Interviewer: A histidine in one of the target's loops stands out as a polar ring beside a hydrophobic patch. The target is a cyclic nucleotide-binding domain-containing protein from Rotaria sordida, possibly just one domain of it.

Its sequence is: MDDFFFHKYVYKRFTGFIFILDITTNPEFNQTTVIEDYVSRLANIDIFIHLYRSKRVGLAHKLRQITFNPDRYIIAQGEQVNFFFIITSGQVVVSKKSSSDQEVVLKTLGQGDFFGALPMFFNIPSHVAVKARDPVTCMMMDRQSFQEMVAPELKSMERIAQA

The starting design, an 86-residue minibinder, is: MTDDEKIRALLKKLFTFNYTDEEFVDIASNLYSIFSKSDDIYVRLLAEPVNELLQQFKNTKSEKEKRRIIAKVALLMLFAKRDFGW

Structure prediction before any mutation:
């Protein structure tokens, strides 16, 4: 992901809320430990089980870490979503407003969970809002990287359908 | 059966990956019908992607392309199942 695009998108997208963007890593762990952590987390996502380790390493180098303050909406309901998010620490609350304008909590997601895939990949408005409950850190993935990550799973499903 | 129960049954069939072209068309058509008539606007938004893939499936003679479309519908519904609690 291009650093210029990331910075412009993040600030433009999230400027409606007070937040501290804190992308900090221990320099001793910045390259090796962070990459190995991302590789391990990608391997534990069920729909990406067919992603070979070498592909995970390549994708891990394209990921960006982003941190959200508590009570920050990461995705607004009805919004166009341009990124896929994997939670590395903290929790988010997934909610929706009914036709009566009441907000209903659907679930809480934590470390190892993901969100944003459906609206981002199929280009439909988000059916839910996603709000940080704690300080939340995510790996953030653009559409192109996400497509690379899901391609083996699609191929696997294609082969099963041949049978 | 509630709409949610009907959706779960259709998804169970979809994820077998063991059906004829006509059976797949029936599964996808029933999902489209339920989604397009839902009282929930965000469930209705699933109707268009399902219908587009269904029309592509009906319009191709390529067996390889048909299987790619099945995989895309399955992936769409995998994410939808997770997000809507089906």
């Amino acid at each position: 992901m291009d650093d210029f695009f990331f910075h412009k998108y993040v600030y433009k997208r999230f400027t409606g809320f007070i937040f501290i963007l804190d992308i900090t890593t221990n320099p001793e762990f910045n390259q090796t430990t962070v990459i190995e952590d991302y590789v391990s987390r990608l391997a534990n996502i069920d729909i990406f089980i067919h992603l070979y380790r070498s592909k995970r390493v390549g994708l891990a180098h394209k990921l960006r870490q982003i941190t959200f303050n508590p009570d920050r909406y990461i995705i607004a309901q009805g919004e166009q979503v341009n990124f896929f998010f994997i939670i590395t620490s903290g929790q988010v609350v997934v909610s929706k407003k009914s036709s009566s304008d009441q907000e209903v909590v659907l679930k809480t997601l934590g470390q190892g969970d993901f969100f944003g895939a459906l609206p981002m990949f199929f280009n439909i408005p988000s059916h839910v809002a996603v709000k940080a409950r704690d300080p939340v850190t995510c790996m953030m993935m653009d559409r192109q990287s996400f497509q690379e990550m899901v391609a083996p799973e699609l191929k696997s499903m294609e082969r099963i359908a041949q049978a | 059966m509630t709409d949610d129960e009907k959706i779960r049954a259709l998804l169970k069939k979809l994820f077998t990956f063991n059906y004829t072209d006509e059976e797949f068309v029936d599964i996808a058509s029933n999902l489209y019908s339920i989604f397009s008539k839902s009282d929930d606007i965000y469930v209705r938004l699933l109707a268009e992607p399902v219908n587009e893939l269904l029309q592509q499936f009906k319009n191709t003679k390529s067996e390889k392309e048909k299987r790619r479309i099945i995989a895309k519908v399955a992936l769409l519904m995998l994410f939808a199942k997770r997000d809507f609690g089906w």

How do the two meet?

Designer: Every structure and outcome here is a computer prediction, with nothing measured experimentally. That histidine, H127, meets binder Y42, D83 and F84. The binder's fourth helix lies across the patch, setting F79 among target I47, F114, A117, L118, F122 and F146.

Interviewer: Take F17->Q/A71->Q. Binder F17, in a loop, touches target M157, I160 and A161, while A71, in helix 4, touches M157 and E158. Which way does binding move?

Designer: Predicted binding deteriorates, and no reliable pose emerges. Polar amides may suit this largely hydrophobic stretch poorly, though neither substitution can be blamed individually. The starting design remains the parent.

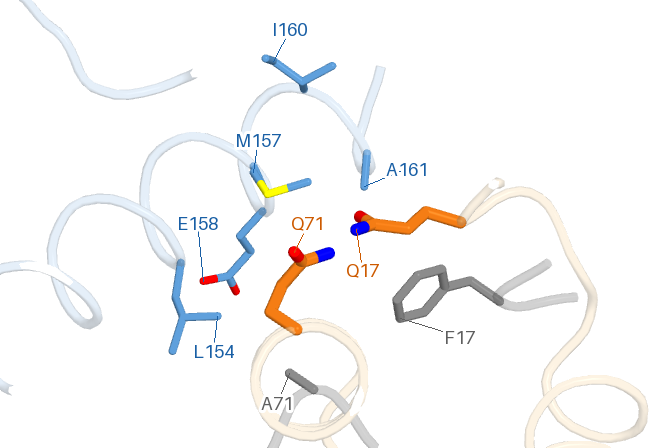
F17->Q/A71->Q near target M157, E158, I160 and A161, with old side chains gray, new ones orange and target residues blue. These views use one predicted model apiece and draw its polar contacts as dashes; the text counts only contacts that most of the models share.

Interviewer: Binder D39 is a loop residue without steady target contact. Is D39->K good or bad for binding?

Designer: Neither, by prediction. The lysine finds no lasting partner either, which probably explains why reversing the charge matters so little. The parent stays.

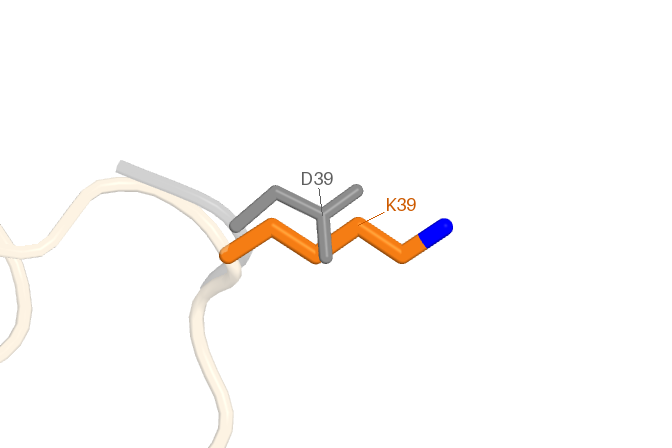
D39->K, with no target residue close enough to draw.

Interviewer: In helix 4, binder L75 rests against target F121, L154 and M157. R82 lies against target F114, hydrogen-bonds to its backbone, and makes a backbone hydrogen bond with K107, despite their like charges. Should L75->I/R82->Y increase affinity?

Designer: No, a large decrease is expected, with no dependable pose. Tyrosine may fail to reproduce arginine's hydrogen bonding, and isoleucine branches near the backbone, which could disturb packing. Their effects can't be separated here.

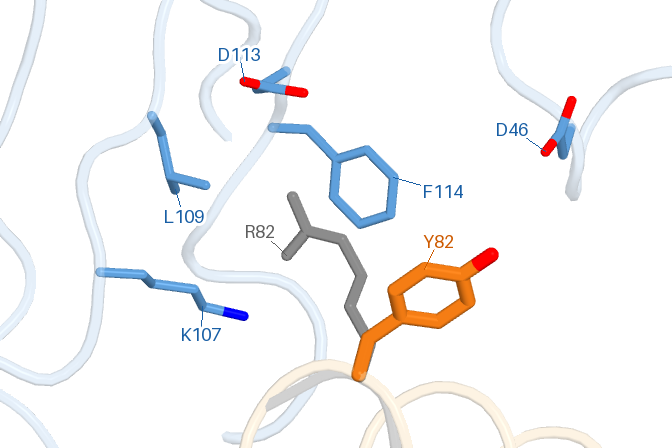
R82->Y overlaid on the parent's pose, near target K107, L109, D113 and F114.

Interviewer: What direction does binding take with R82->N alone, at that same spot by target K107 and F114?

Designer: Downward in the prediction, and the pose is uncertain. Asparagine removes the charge clash with K107, but is probably too short to lie along F114 and reach its backbone. We keep arginine.

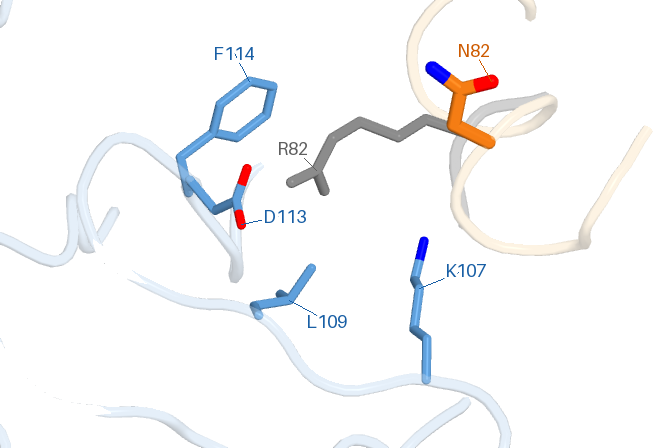
R82->N overlaid on the parent's pose, near target K107, L109, D113 and F114.

Interviewer: Back to the binder's ring on target M157, I160 and A161. Good or bad: F17->H?

Designer: Neither; modelled binding is about the same. Histidine touches A161 and Q162 instead, while binder R68, L75 and L78 lose packing with target E158, L154 and I47, respectively. Those losses don't explain the level outcome. F17 stays.

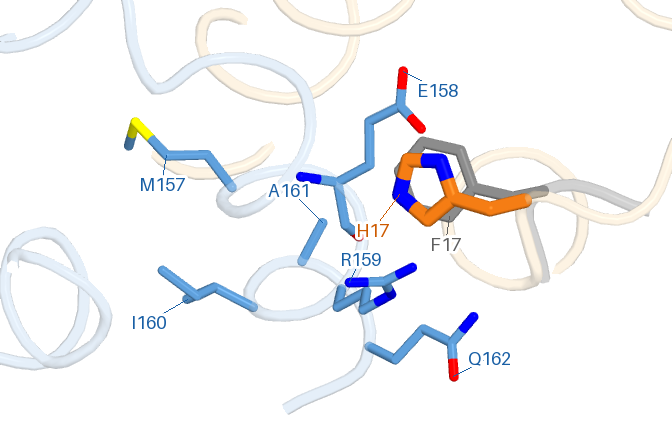
F17->H beside the target stretch from M157 to Q162.

Interviewer: In helix 4, binder R68 forms a salt bridge with target E158 and sits near the like-charged K155, while A80 grazes L118. Is R68->N/A80->L expected to raise affinity?

Designer: No, it is expected to fall sharply, without a trustworthy pose. Asparagine cannot form the salt bridge, and leucine may crowd L118. Either or both could be responsible.

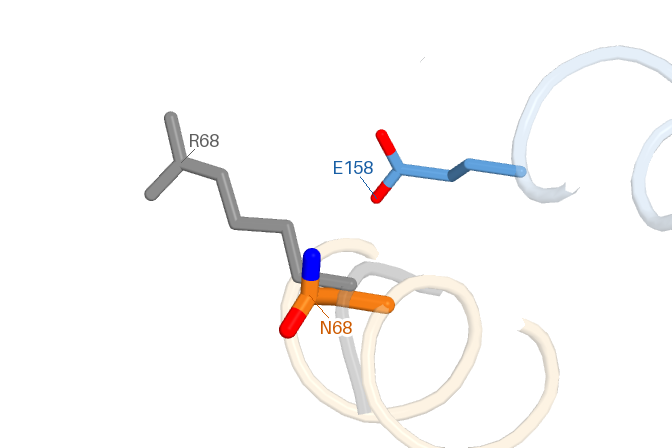
R68->N beside target E158.

Interviewer: Binder L46, in helix 3, leans on target L118. Which way does L46->E send binding?

Designer: Predicted binding deteriorates greatly, and no pose is convincing. The likely cost is placing a carboxylate, which prefers water, against a hydrophobic side chain.

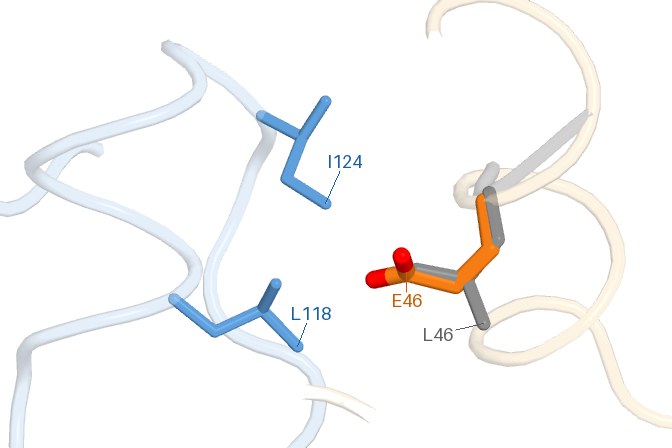
L46->E overlaid on the parent's pose, near target L118 and I124.

Interviewer: At the end of helix 4, binder D83 and F84 both press against target H127, and D83 hydrogen-bonds to it. Is D83->H/F84->S good or bad?

Designer: Very bad, according to the prediction, which finds no settled pose. Replacing the carboxylate and the large ring together plausibly loosens the hold on H127, but their shares are unknown.

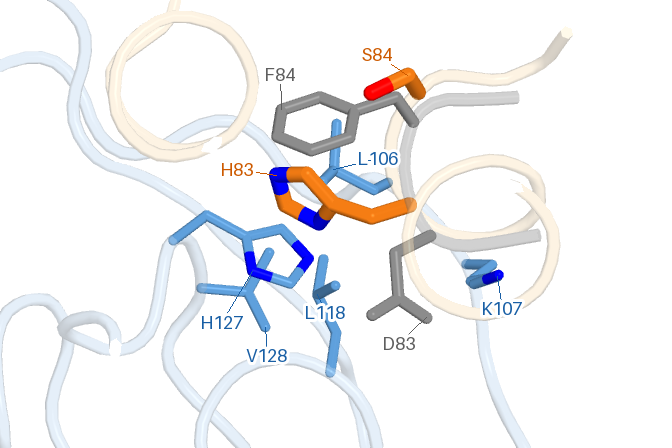
D83->H/F84->S overlaid on the parent's pose, near target K107, L118 and H127.

Interviewer: L76->H/D83->R replaces that same partner of H127, plus a helix 4 leucine touching target F122. Should affinity rise?

Designer: No, a large drop is expected, again with an uncertain pose. Arginine cannot accept a hydrogen bond as aspartate does, and histidine puts a polar ring beside F122. Neither explanation is tested alone.

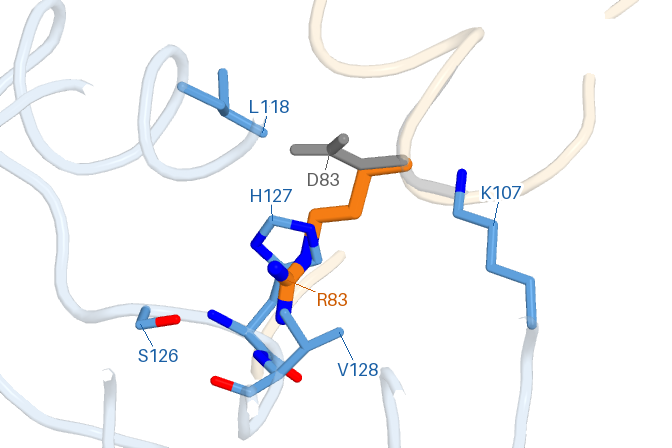
D83->R overlaid on the parent's pose, near target K107, S126 and H127.

Interviewer: How does binding shift with L46->N/L75->I/F84->L? The old binder residues touch target L118, the F121, L154 and M157 cluster, and H127, respectively.

Designer: Far downward, as computed, with no reliable pose. Polarity beside L118 may hurt, echoing L46->E, but the altered branching and lost ring could contribute too. The starting design is still the parent.

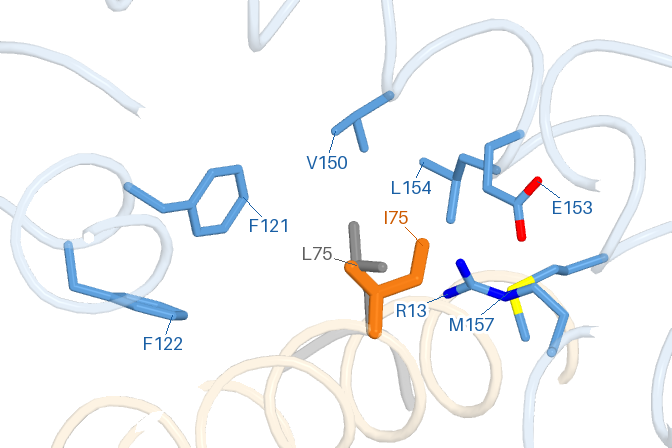
L75->I near target F121, V150, L154 and M157.

Interviewer: In helix 4, binder K72 only brushes target F122 and L154, and L78 touches I47. Good or bad: K72->R/L78->M?

Designer: Good, in the prediction, so this variant becomes the parent. R72 lies against target F121 and M78 against M157, although binder A71 loses contact with E158. Arginine's flat end group suits an aromatic neighbor and methionine is flexible, so either might improve the fit.

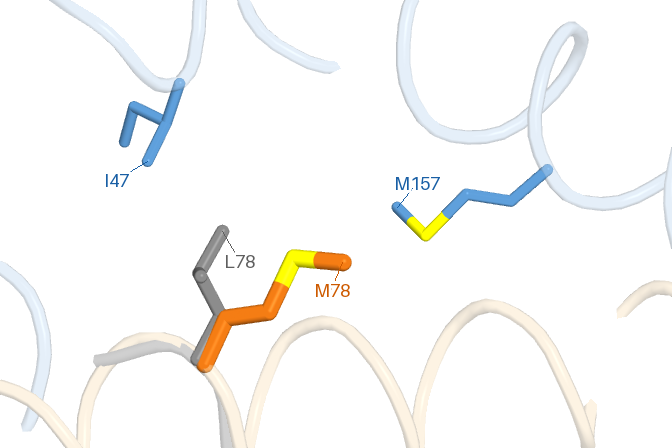
L78->M near target I47 and M157.

Interviewer: In this parent, binder F17 still touches target M157, I160 and A161. Would F17->H increase affinity here?

Designer: No, a decrease is expected. Histidine keeps only M157. Binder R67 and R68 lose packing with target Q162 and E158, and D83 loses its hydrogen bond to H127. Since this substitution was neutral earlier, its cost seems to depend on the surrounding design. We retain F17.

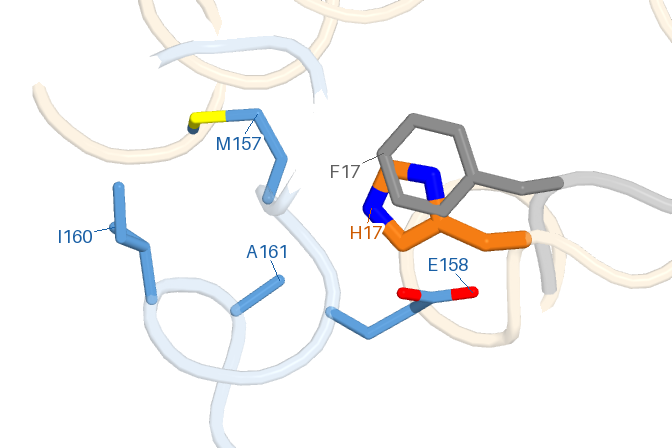
F17->H near target M157, E158, I160 and A161.

Interviewer: Consider K37->S/L45->P/L75->M. Binder K37, in helix 2, has no steady target contact, L45, in helix 3, touches target P125, and L75 now touches F121, V150, L154 and M157. Which way does binding go?

Designer: Predicted binding improves, and all three substitutions carry forward. S37 still has no steady partner, P45 skims target I124, and M75 meets E153, L154 and M157. Binder A71, M78 and R82 pick up contacts with target E158, I47 and K107, while Y42, R67 and D83 lose theirs with S126, E158 and L118. Methionine's flexibility may help helix 4 settle, but no single substitution can claim the gain.

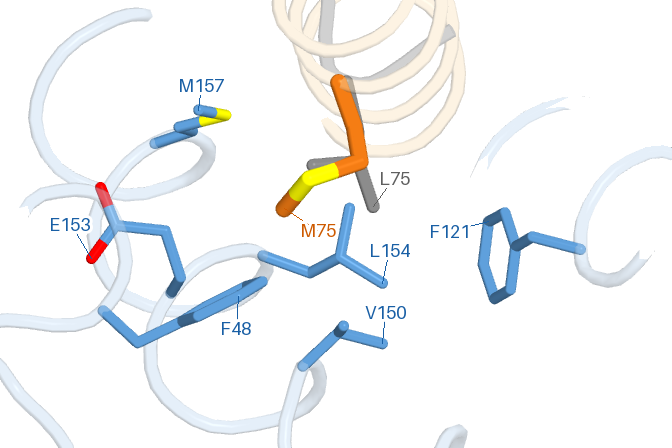
L75->M near target F121, V150, E153, L154 and M157.

Interviewer: Binder R68 now rests on target E158, and R82 lies against F114 with a backbone hydrogen bond to K107. Is R68->H/R82->N good or bad?

Designer: Very bad for predicted binding, and the pose becomes unreliable. Both replacements probably lack the necessary reach. R82->N was unfavorable alone in the earlier parent, but the share of R68->H is unknown.

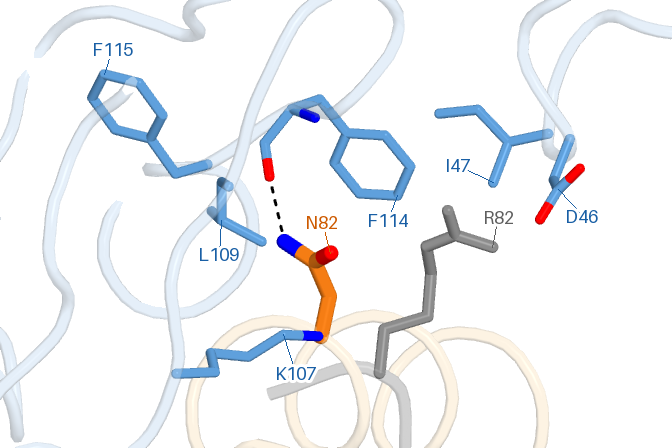
R82->N near target K107, L109 and F114.

Interviewer: Binder A80 makes only glancing contact with target L118. Is A80->V expected to increase affinity?

Designer: No, a large decrease is expected. Valine does pack against L118, but the binder shifts. Its F17 trades target M157 and I160 for Q162, and its D40 loses a salt bridge to K96, while Y42 and P45 gain contacts with G78 and P125. The extra bulk probably wedges the binder out of place, as leucine may have done earlier. Alanine stays.

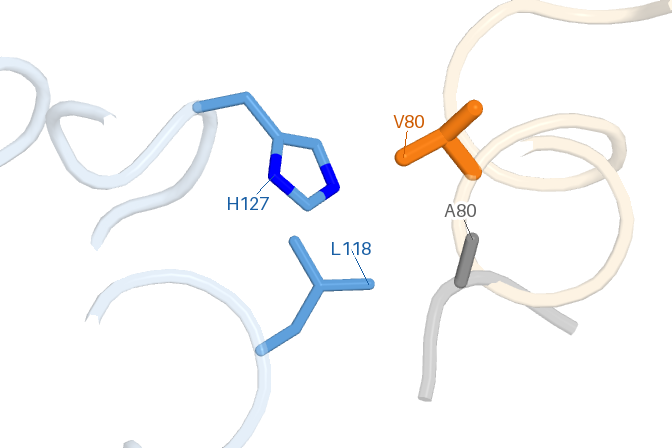
A80->V near target L118 and H127.

Interviewer: Binder L76 sits against target F122. In which direction does L76->G move binding?

Designer: Predicted binding improves greatly, and this becomes the parent. Glycine only grazes target L118, F121 and F122, but binder L46 and P49 now reach F122, and P45 settles against I124. Glycine usually destabilizes helices, yet removing the side chain seems to make room for helix 3 to close around F122. The histidine tried here earlier would have left no such space.

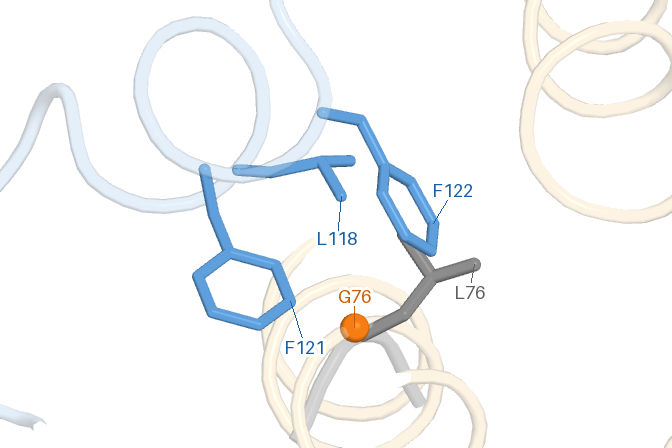
L76->G near target L118, F121 and F122.

Interviewer: Which design comes out best overall?

Designer: That one, carrying K37->S/L45->P/K72->R/L75->M/L76->G/L78->M. Its modelled interface is confident, and its predicted binding is far better than the starting design's.

Its sequence is: MTDDEKIRALLKKLFTFNYTDEEFVDIASNLYSIFSSSDDIYVRPLAEPVNELLQQFKNTKSEKEKRRIIARVAMGMMFAKRDFGW

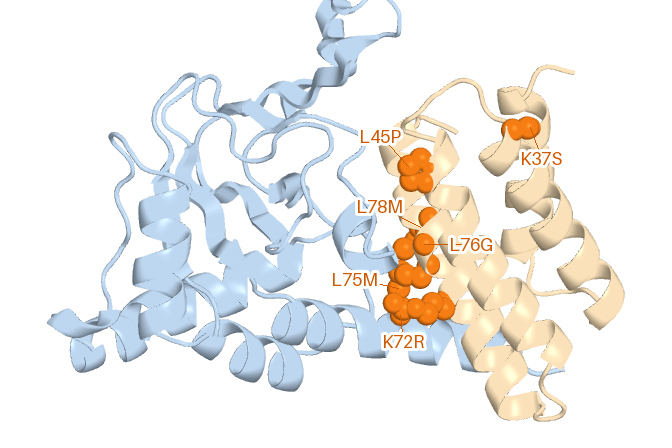
The final complex, with the target pale blue, the binder pale orange and side chains that differ from the start as orange spheres.

Interviewer: So what does this target want from a binder?

Designer: The predictions favor hydrophobic coverage of its central patch, with binder F79 in the middle, L46 on target L118 and F122, and F17 on M157, I160 and A161. Methionines at binder 75 and 78 adjoin target M157, and R72 lies on F121, though these arrived alongside other substitutions. Binder 76 and 80 do best small, with glycine and alanine.

Around the rim, the favored design keeps long arginines at binder 82, against target F114, and at 68, against E158. Binder D40 pairs with target K96, and D83 and F84 hold H127, although those positions are never changed singly. The predictions argue against negative charge at binder 46, a short side chain at 82, and added bulk at 80, where a closer local contact can come at the expense of the wider interface.